Mutating a nanobody against a HesB family protein

The starting design was a 121-residue nanobody (VHH) that could not be placed with confidence anywhere on its target, a HesB family protein from Cytophagales, or possibly one domain of it. Every structure and binding outcome here was computed, not measured.

Target: MKLPLTVTSEALEATRQIIASKQIPKKYGLRIGIRGKGCAGSQQFLLGFDTATEQDHEYTLEGLPVYIDKAHLMYVIGLELAYETDDEGNQGFTFNNPKG

Starting binder: QVQLVESGGGLVQAGGSLRLSCAASGFTFSVWRMEWYRQAPGKEREGVAEISPDGHGTRYADSVKGRFTISRDNAKNTVYLQMNSLKPEDTAVYYCNVQEGSGKGPGIGYWGQGTQVTVSA

The two are predicted to dock like this:
């Protein structure tokens, strides 16, 4: 399947560097989705290393396994996963929505 | 090597209790918020409870308030979820999670492989 969102070159490279530095096991891939509305009170994007479930669509991005829960697809389609430096000099991932 | 290992799941009858544990290693446990999530068959993964680094700030999903209690032991690098008055709707795989990072976007999260909780009617 074609990946339903854009992952910038910087975000992919950052992911690979984290995998190497944290020694993430090969059975893990990158999970992209939403946390839902639970204890946080509002919907938030989810990014992390996880193993696949039967509920996932599975993708490969330049050798990186990517997992997206089937129920989350409509919330992440068309977004951009980027890697940016914040106002305090900290680097981190962001989800950008080109529609605003 | 970041590692999160959940345990304590099982089969329990409605009205029963379970206590989940999540042993953490490979990061500075005491400075990060820890969270429990669950994923029921055919549903999205949802946040259940979260706990501040010092253990005093807690939040719960409305569906579990009054029944579930999150706690942590920073000396043992472990977070717990006490689940009381269990209902069949609580059936799910339960995952612990840490969000490592700072800034305004999502931090990159680390997930365990989960522990199954099954509540029979």
């Amino acid at each position: 399947m074609k990946l339903p969102l854009t992952v910038t070159s910087e975000a992919l490279e950052a992911t690979r560097q984290i995998i190497a530095s944290k020694q993430i096991p090969k059975k893990y891939g990158l999970r992209i989705g939403i946390r839902g509305k639970g204890c946080a009170g509002s919907q938030q994007f989810l990014l992390g290393f996880d193993t696949a479930t039967e509920q996932d669509h599975e993708y490969t991005l330049e050798g990186l396994p990517v997992y997206i829960d089937k129920a989350h697809l409509m919330y992440v389609i068309g977004l951009e996963l980027a890697y940016e430096t914040d106002d305090e000099g900290n680097q981190g991932f962001t989800f950008n929505n080109p529609k605003g | 090597q970041v590692q999160l290992v959940e345990s304590g799941g099982g089969l329990v009858q409605a009205g029963g209790s379970l206590r989940l544990s999540c042993a953490a290693s490979g990061f500075t446990f005491s400075v990060w918020r820890m969270e429990w999530y669950r994923q029921a068959p055919g549903k999205e993964r949802e946040g259940v409870a979260e706990i501040s680094p010092d253990g005093h700030g807690t939040r719960y999903a409305d569906s579990v308030k009054g029944r579930f209690t999150i706690s942590r032991d920073n000396a043992k690098n472990t977070v717990y979820l006490q689940m009381n008055s269990l209902k069949p709707e609580d059936t799910a795989v339960y995952y612990c999670n840490v969000q490592e990072g700072s800034g305004k976007g999502p931090g990159i999260g680390y997930w365990g492989q989960g522990t199954q909780v099954t509540v029979s009617a």

Residues are numbered sequentially along each chain, not by an antibody scheme.

In round 1, the binder mutations S30D in CDR1, E50S in CDR2, and E100G and G107R in CDR3 probably impaired binding, as modelled. Neither version had a reliable pose, so no contacts could explain the loss.

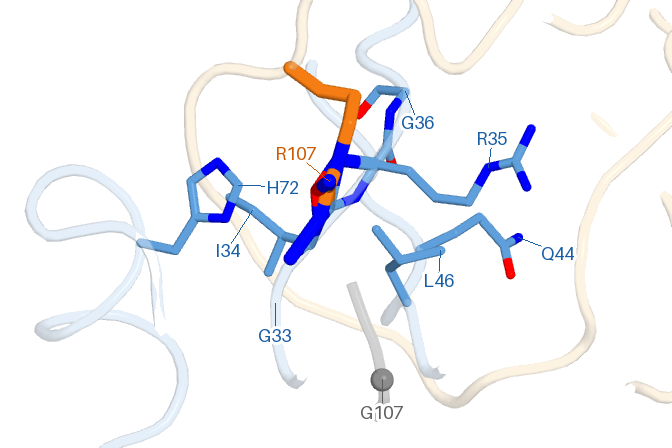
G107R near target I34, R35 and L46, with the old binder laid onto the new pose, the old side chain gray, the new one orange and target residues blue. Dashes in these pictures mark polar contacts in a single prediction; the text goes by what most predictions agree on, which may be fewer bonds.

In round 2, Y110E in the binder's CDR3 was predicted to weaken binding. An aromatic ring gave way to a negative charge, and the placement remained uncertain.

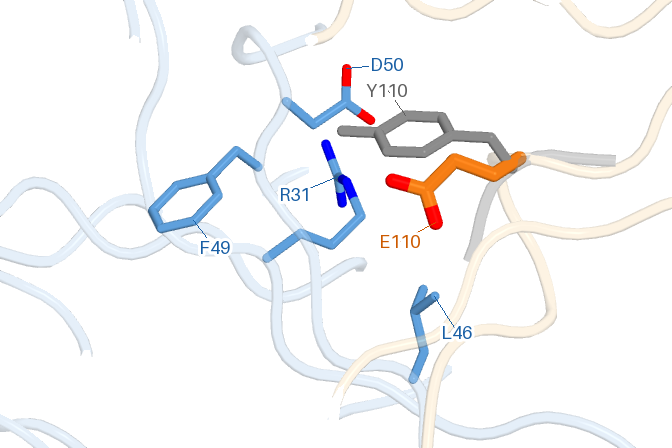
Y110E near target R31, L46, F49 and D50, with the old binder laid onto the new pose.

With G109R in CDR3, round 3's binder was expected to bind less tightly. A flexible glycine became long and positively charged, still without a dependable pose.

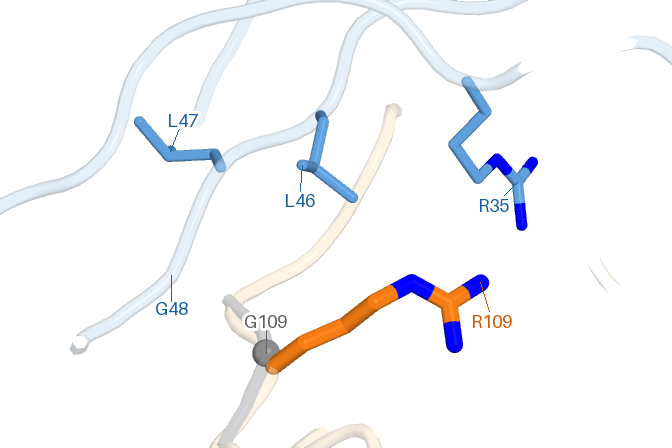
G109R near target R35, L46, L47 and G48.

Round 4 combined framework E46D and G47K with CDR3 S102T and I108A, and predicted binding deteriorated. With no trustworthy interface, no single mutation could be blamed.

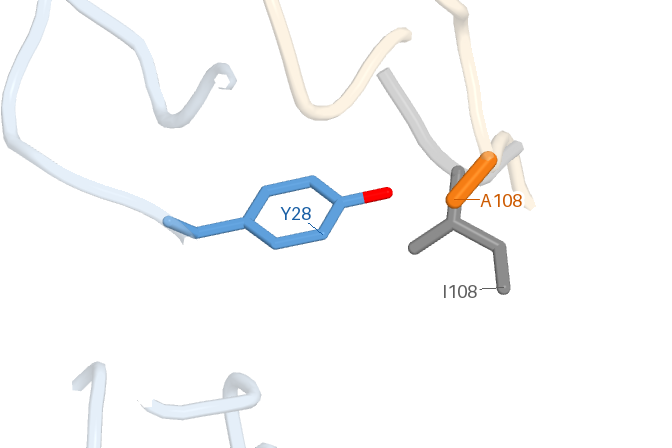
I108A near target Y28, with the old binder laid onto the new pose.

In round 5, G109Y seemed to hurt modelled binding, and the pose stayed unresolved. Two chemically different large side chains had now fared worse than glycine, suggesting that the position needed to stay small or flexible.

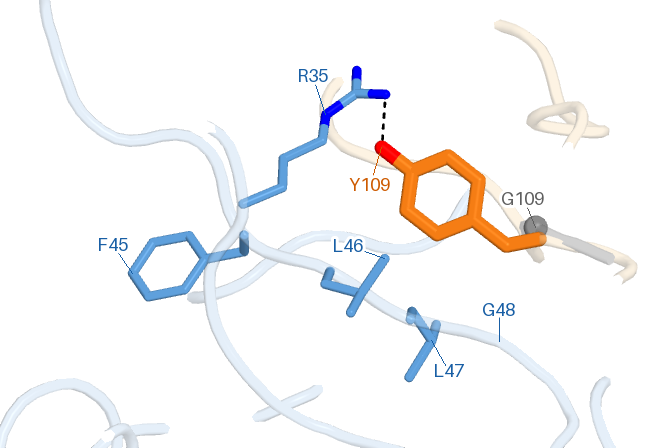
G109Y near target F45, L46, L47 and G48.

Predicted affinity for round 6's CDR3 variant, G103Y, I108T and Y110N, went down. The last two mutations made hydrophobic side chains more polar, but there were no reliable contacts to interpret.

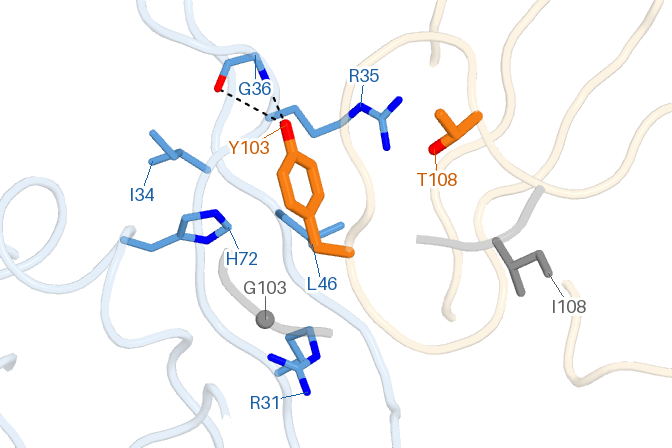
I108T and G103Y with target R31, I34, R35 and L46, the old binder laid onto the new pose.

In round 7, G103Y alone made little difference to computed binding, and the binder was still not firmly placed. This pointed toward I108T, Y110N or the combination as the previous round's problem. The starting sequence remained the best design so far.

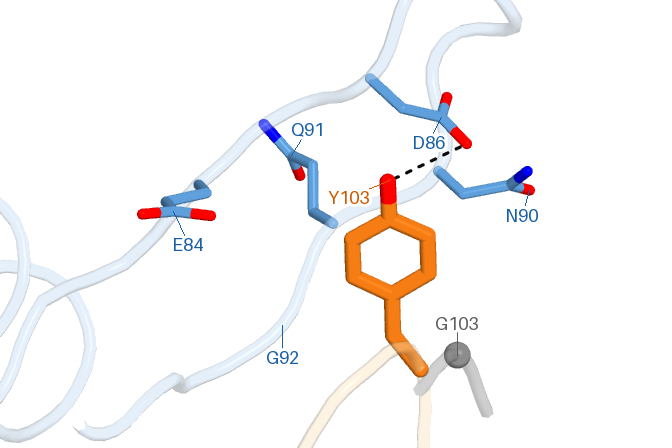
G103Y near target E84, D86, N90 and Q91.

In round 8, Y110F was predicted to strengthen binding greatly. A defined pose emerged, with binder F110 nestled against target I24, Y28 and F49. Only a hydroxyl had been removed, so this hydrophobic patch plausibly preferred a wholly nonpolar side chain, consistent with the poor showing of glutamate. The mutation was carried forward.

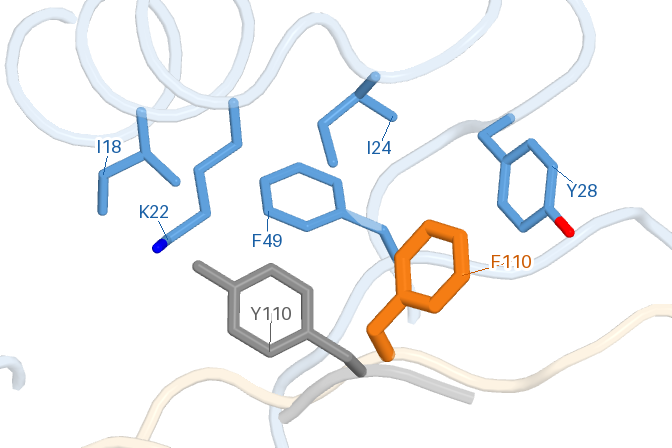
Y110F with target I18, K22, I24, Y28 and F49.

With framework E46D and CDR3 G105T and G107Y, round 9's binder was expected to bind less tightly. Binder position 46 still only grazed target G36 and K37. T105 brushed target G92 as well as F93, while Y107 lost glycine's faint contact with target L47. These small shifts did not clearly explain the decline.

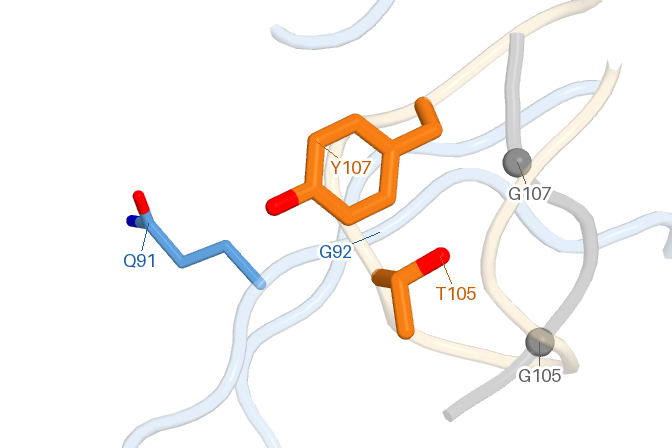
G105T and G107Y with target Q91 and G92, the old binder laid onto the new pose.

Round 10 tried G107Q, and predicted binding fell below that of the best design so far. Glutamine, like glycine, scarcely reached target L47. Elsewhere, binder Q1, Y37 and E50 gained contacts with target Q23, R35 and C39, respectively, while binder K104 stopped resting on target D86. The contacts gave no clear cause.

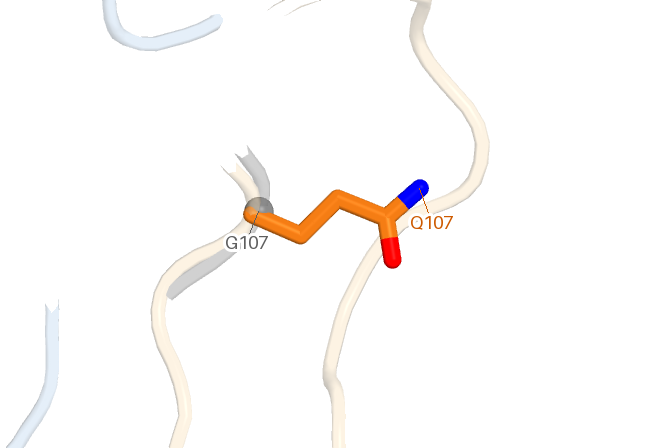
G107Q, with no target residue close enough to be drawn.

In round 11, E100R seemed to hurt modelled binding badly. Binder E100 had formed a salt bridge with target K22, whereas arginine merely skimmed target I18. Losing the bridge and bringing a positive charge near the lysine probably both contributed.

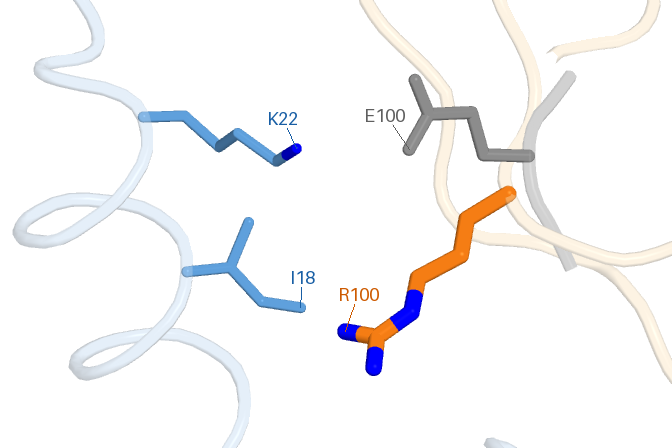
E100R with target I18 and K22.

Predicted affinity for round 12's variant, framework G47A with CDR3 S102M, G105L and G107P, went up. Binder A47 formed a backbone hydrogen bond with target C39, which glycine had only grazed. M102 lay against target N90, where serine had made no steady contact. L105 covered target D86, Q91 and G92 in place of a faint touch on F93, and P107 remained at the fringe of target L47. Binder K104 and P106 lost their packing on target D86 and F95. The larger nonpolar side chains may have buried more surface, though no mutation was isolated. All four were kept.

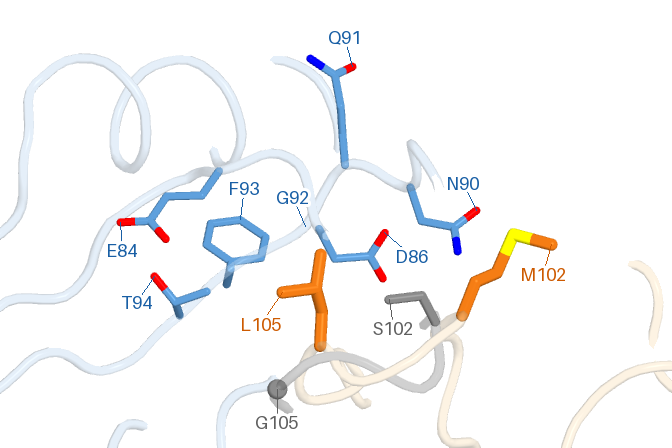
G105L and S102M with target D86, N90, Q91 and G92.

In round 13, E46N, A47N and E100W were predicted to improve binding. Binder N46 lay against target G36 and hydrogen-bonded to its backbone, where glutamate had had no stable partner. N47 hydrogen-bonded to target R35 and the backbone of C39, its amide well suited to a loop offering backbone polar groups. W100 traded the salt bridge for packing against target I18, K22, I24 and F49, so an acid was apparently not essential there.

Elsewhere, binder V2 and Y37 gained hydrogen bonds to target Q23 and R35, while binder E44 lost its hydrogen bond to target H72 and binder E50 its salt bridge to target R35. The three mutations shared the credit and were carried forward.

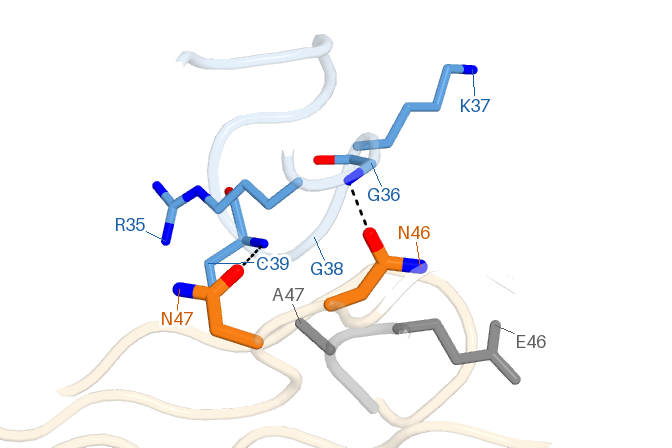
A47N and E46N with target R35, G36, K37, G38 and C39.

In round 14, I108G was predicted to weaken binding severely. Binder I108 had sat against target L47, F49 and F93, and without its side chain the pose became uncertain. It appeared to be a hydrophobic anchor, in keeping with the earlier losses in variants containing alanine or threonine there.

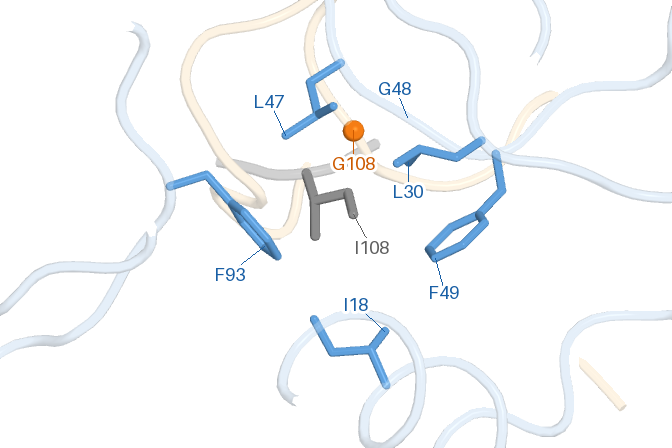
I108G with target L30, L47, F49 and F93, the variant laid onto the earlier design's pose.

With E50M in CDR2, round 15's binder was expected to bind about as tightly. Glutamate and methionine both leaned on target C39, suggesting that charge mattered little here in this design. E50 was retained.

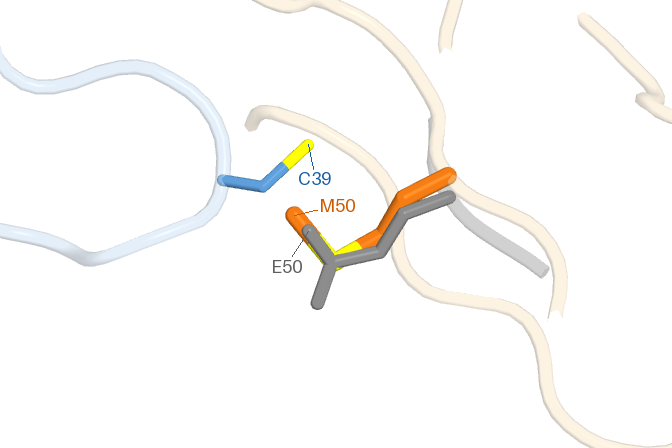
E50M beside target C39.

Round 16 brought together E50Y, K104R, L105V and F110N, and predicted binding deteriorated sharply. No reliable pose remained. Binder E50 had touched target C39, K104 had made a backbone hydrogen bond with target D86 and a salt bridge with D87, and L105 had covered target T85, D86, Q91 and G92. F110 had packed against target I24, P25, Y28 and F49, making the polar asparagine a likely but unproven culprit.

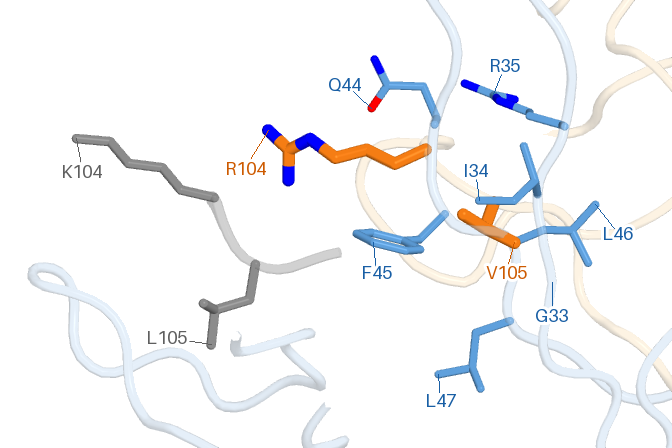
L105V and K104R with target I34, R35, F45 and L46, the variant laid onto the earlier design's pose.

In round 17, N46F, K104R, P106V and F110L together seemed hardly to matter for modelled binding. Binder F46 gave up the hydrogen bond to target G36 and only brushed G38, and R104 lost lysine's contacts. V106, however, packed against target F93 and F95 and made a backbone hydrogen bond with F93, which proline, lacking an amide hydrogen, had only grazed. L110 still met target I24, Y28 and F49, and binder E44 and E50 regained their bonds to target H72 and R35. Gains and losses may have cancelled, and the set was not kept.

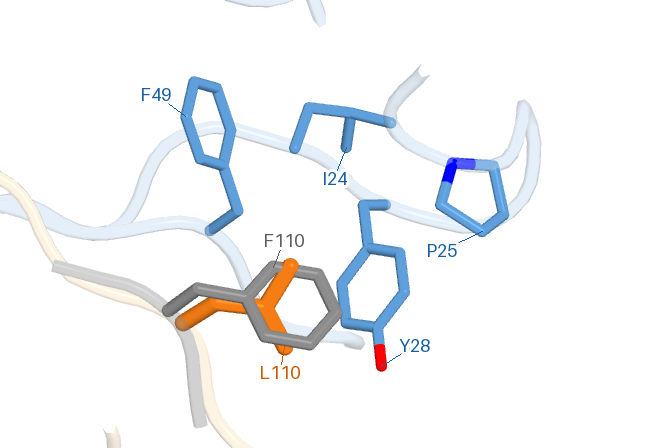
F110L with target I24, P25, Y28 and F49.

Predicted affinity for round 18's N47G variant went down. Glycine lost the hydrogen bonds to target R35 and C39, keeping only light contact with G38 and C39, and binder N46 no longer packed against target G36. The asparagine side chain thus appeared to help secure this loop.

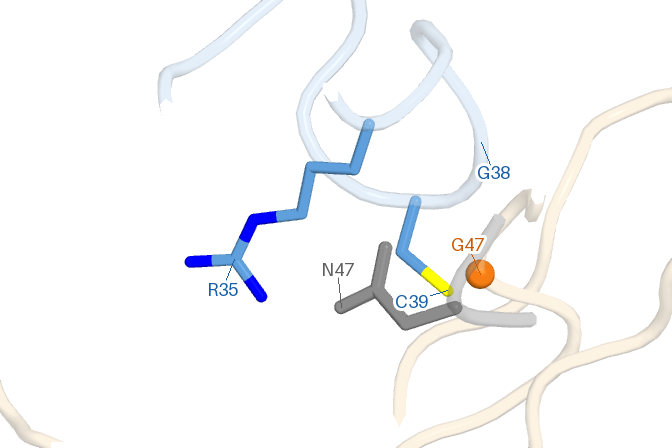
N47G with target R35, G38 and C39.

In round 19, N46K, P107F, G109K and F110L were predicted to impair binding heavily, leaving no dependable pose. Binder N46 had held target G36, P107 had skimmed target L47, and F110 had filled its hydrophobic patch. G109 had formed backbone hydrogen bonds with target L47 and F49. Since L110 had been tolerated in another combination and bulky residues at 109 had fared poorly, G109K was a reasonable suspect, though it was not tested alone.

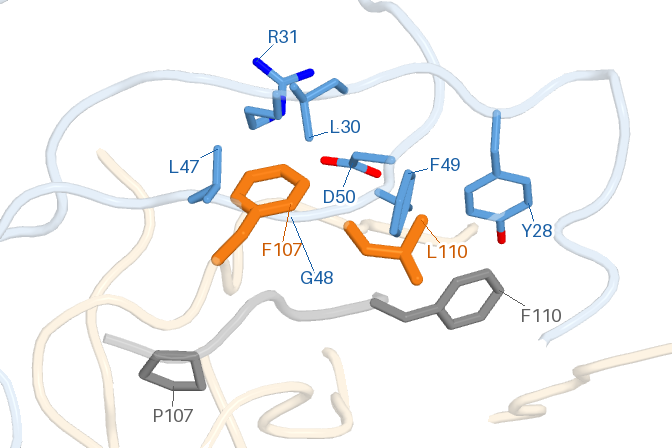
F110L and P107F with target Y28, L47, G48 and F49, the variant laid onto the earlier design's pose.

The best design overall came from round 13 and carried E46N, G47N, E100W, S102M, G105L, G107P and Y110F. It had a confidently modelled interface and was predicted to bind far better than the start.

Final binder: QVQLVESGGGLVQAGGSLRLSCAASGFTFSVWRMEWYRQAPGKERNNVAEISPDGHGTRYADSVKGRFTISRDNAKNTVYLQMNSLKPEDTAVYYCNVQWGMGKLPPIGFWGQGTQVTVSA

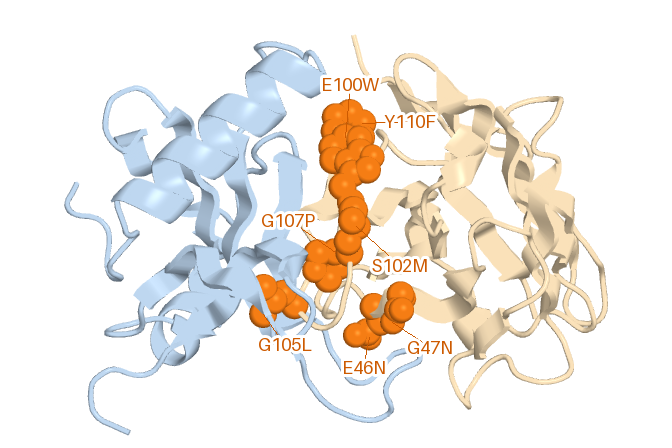
The final complex, with the target pale blue, the binder pale orange and side chains that differ from the start as orange spheres.

The predictions favored a hydrophobic CDR3 laid along the target strand bearing L47 and F49. Binder 108 wanted a substantial nonpolar side chain such as isoleucine against target L47, F49 and F93. Binder 110 favored phenylalanine against target I24, Y28 and F49, with leucine tolerated in one combination. Between them, glycine at 109 paired with the target backbone, as did framework W111. Binder 100 could offer target K22 an acid or cover the surrounding patch with tryptophan.

At the edges, the models favored asparagine at binder 47 for target R35 and C39, a region also held by binder E35, Y37 and N46. Binder M102 and L105 covered the target's D86 to G92 stretch, though their individual worth remained uncertain. The predictions argued against a positive charge at binder 100, shrinking 108, bulk at 109, and a polar or charged side chain at 110.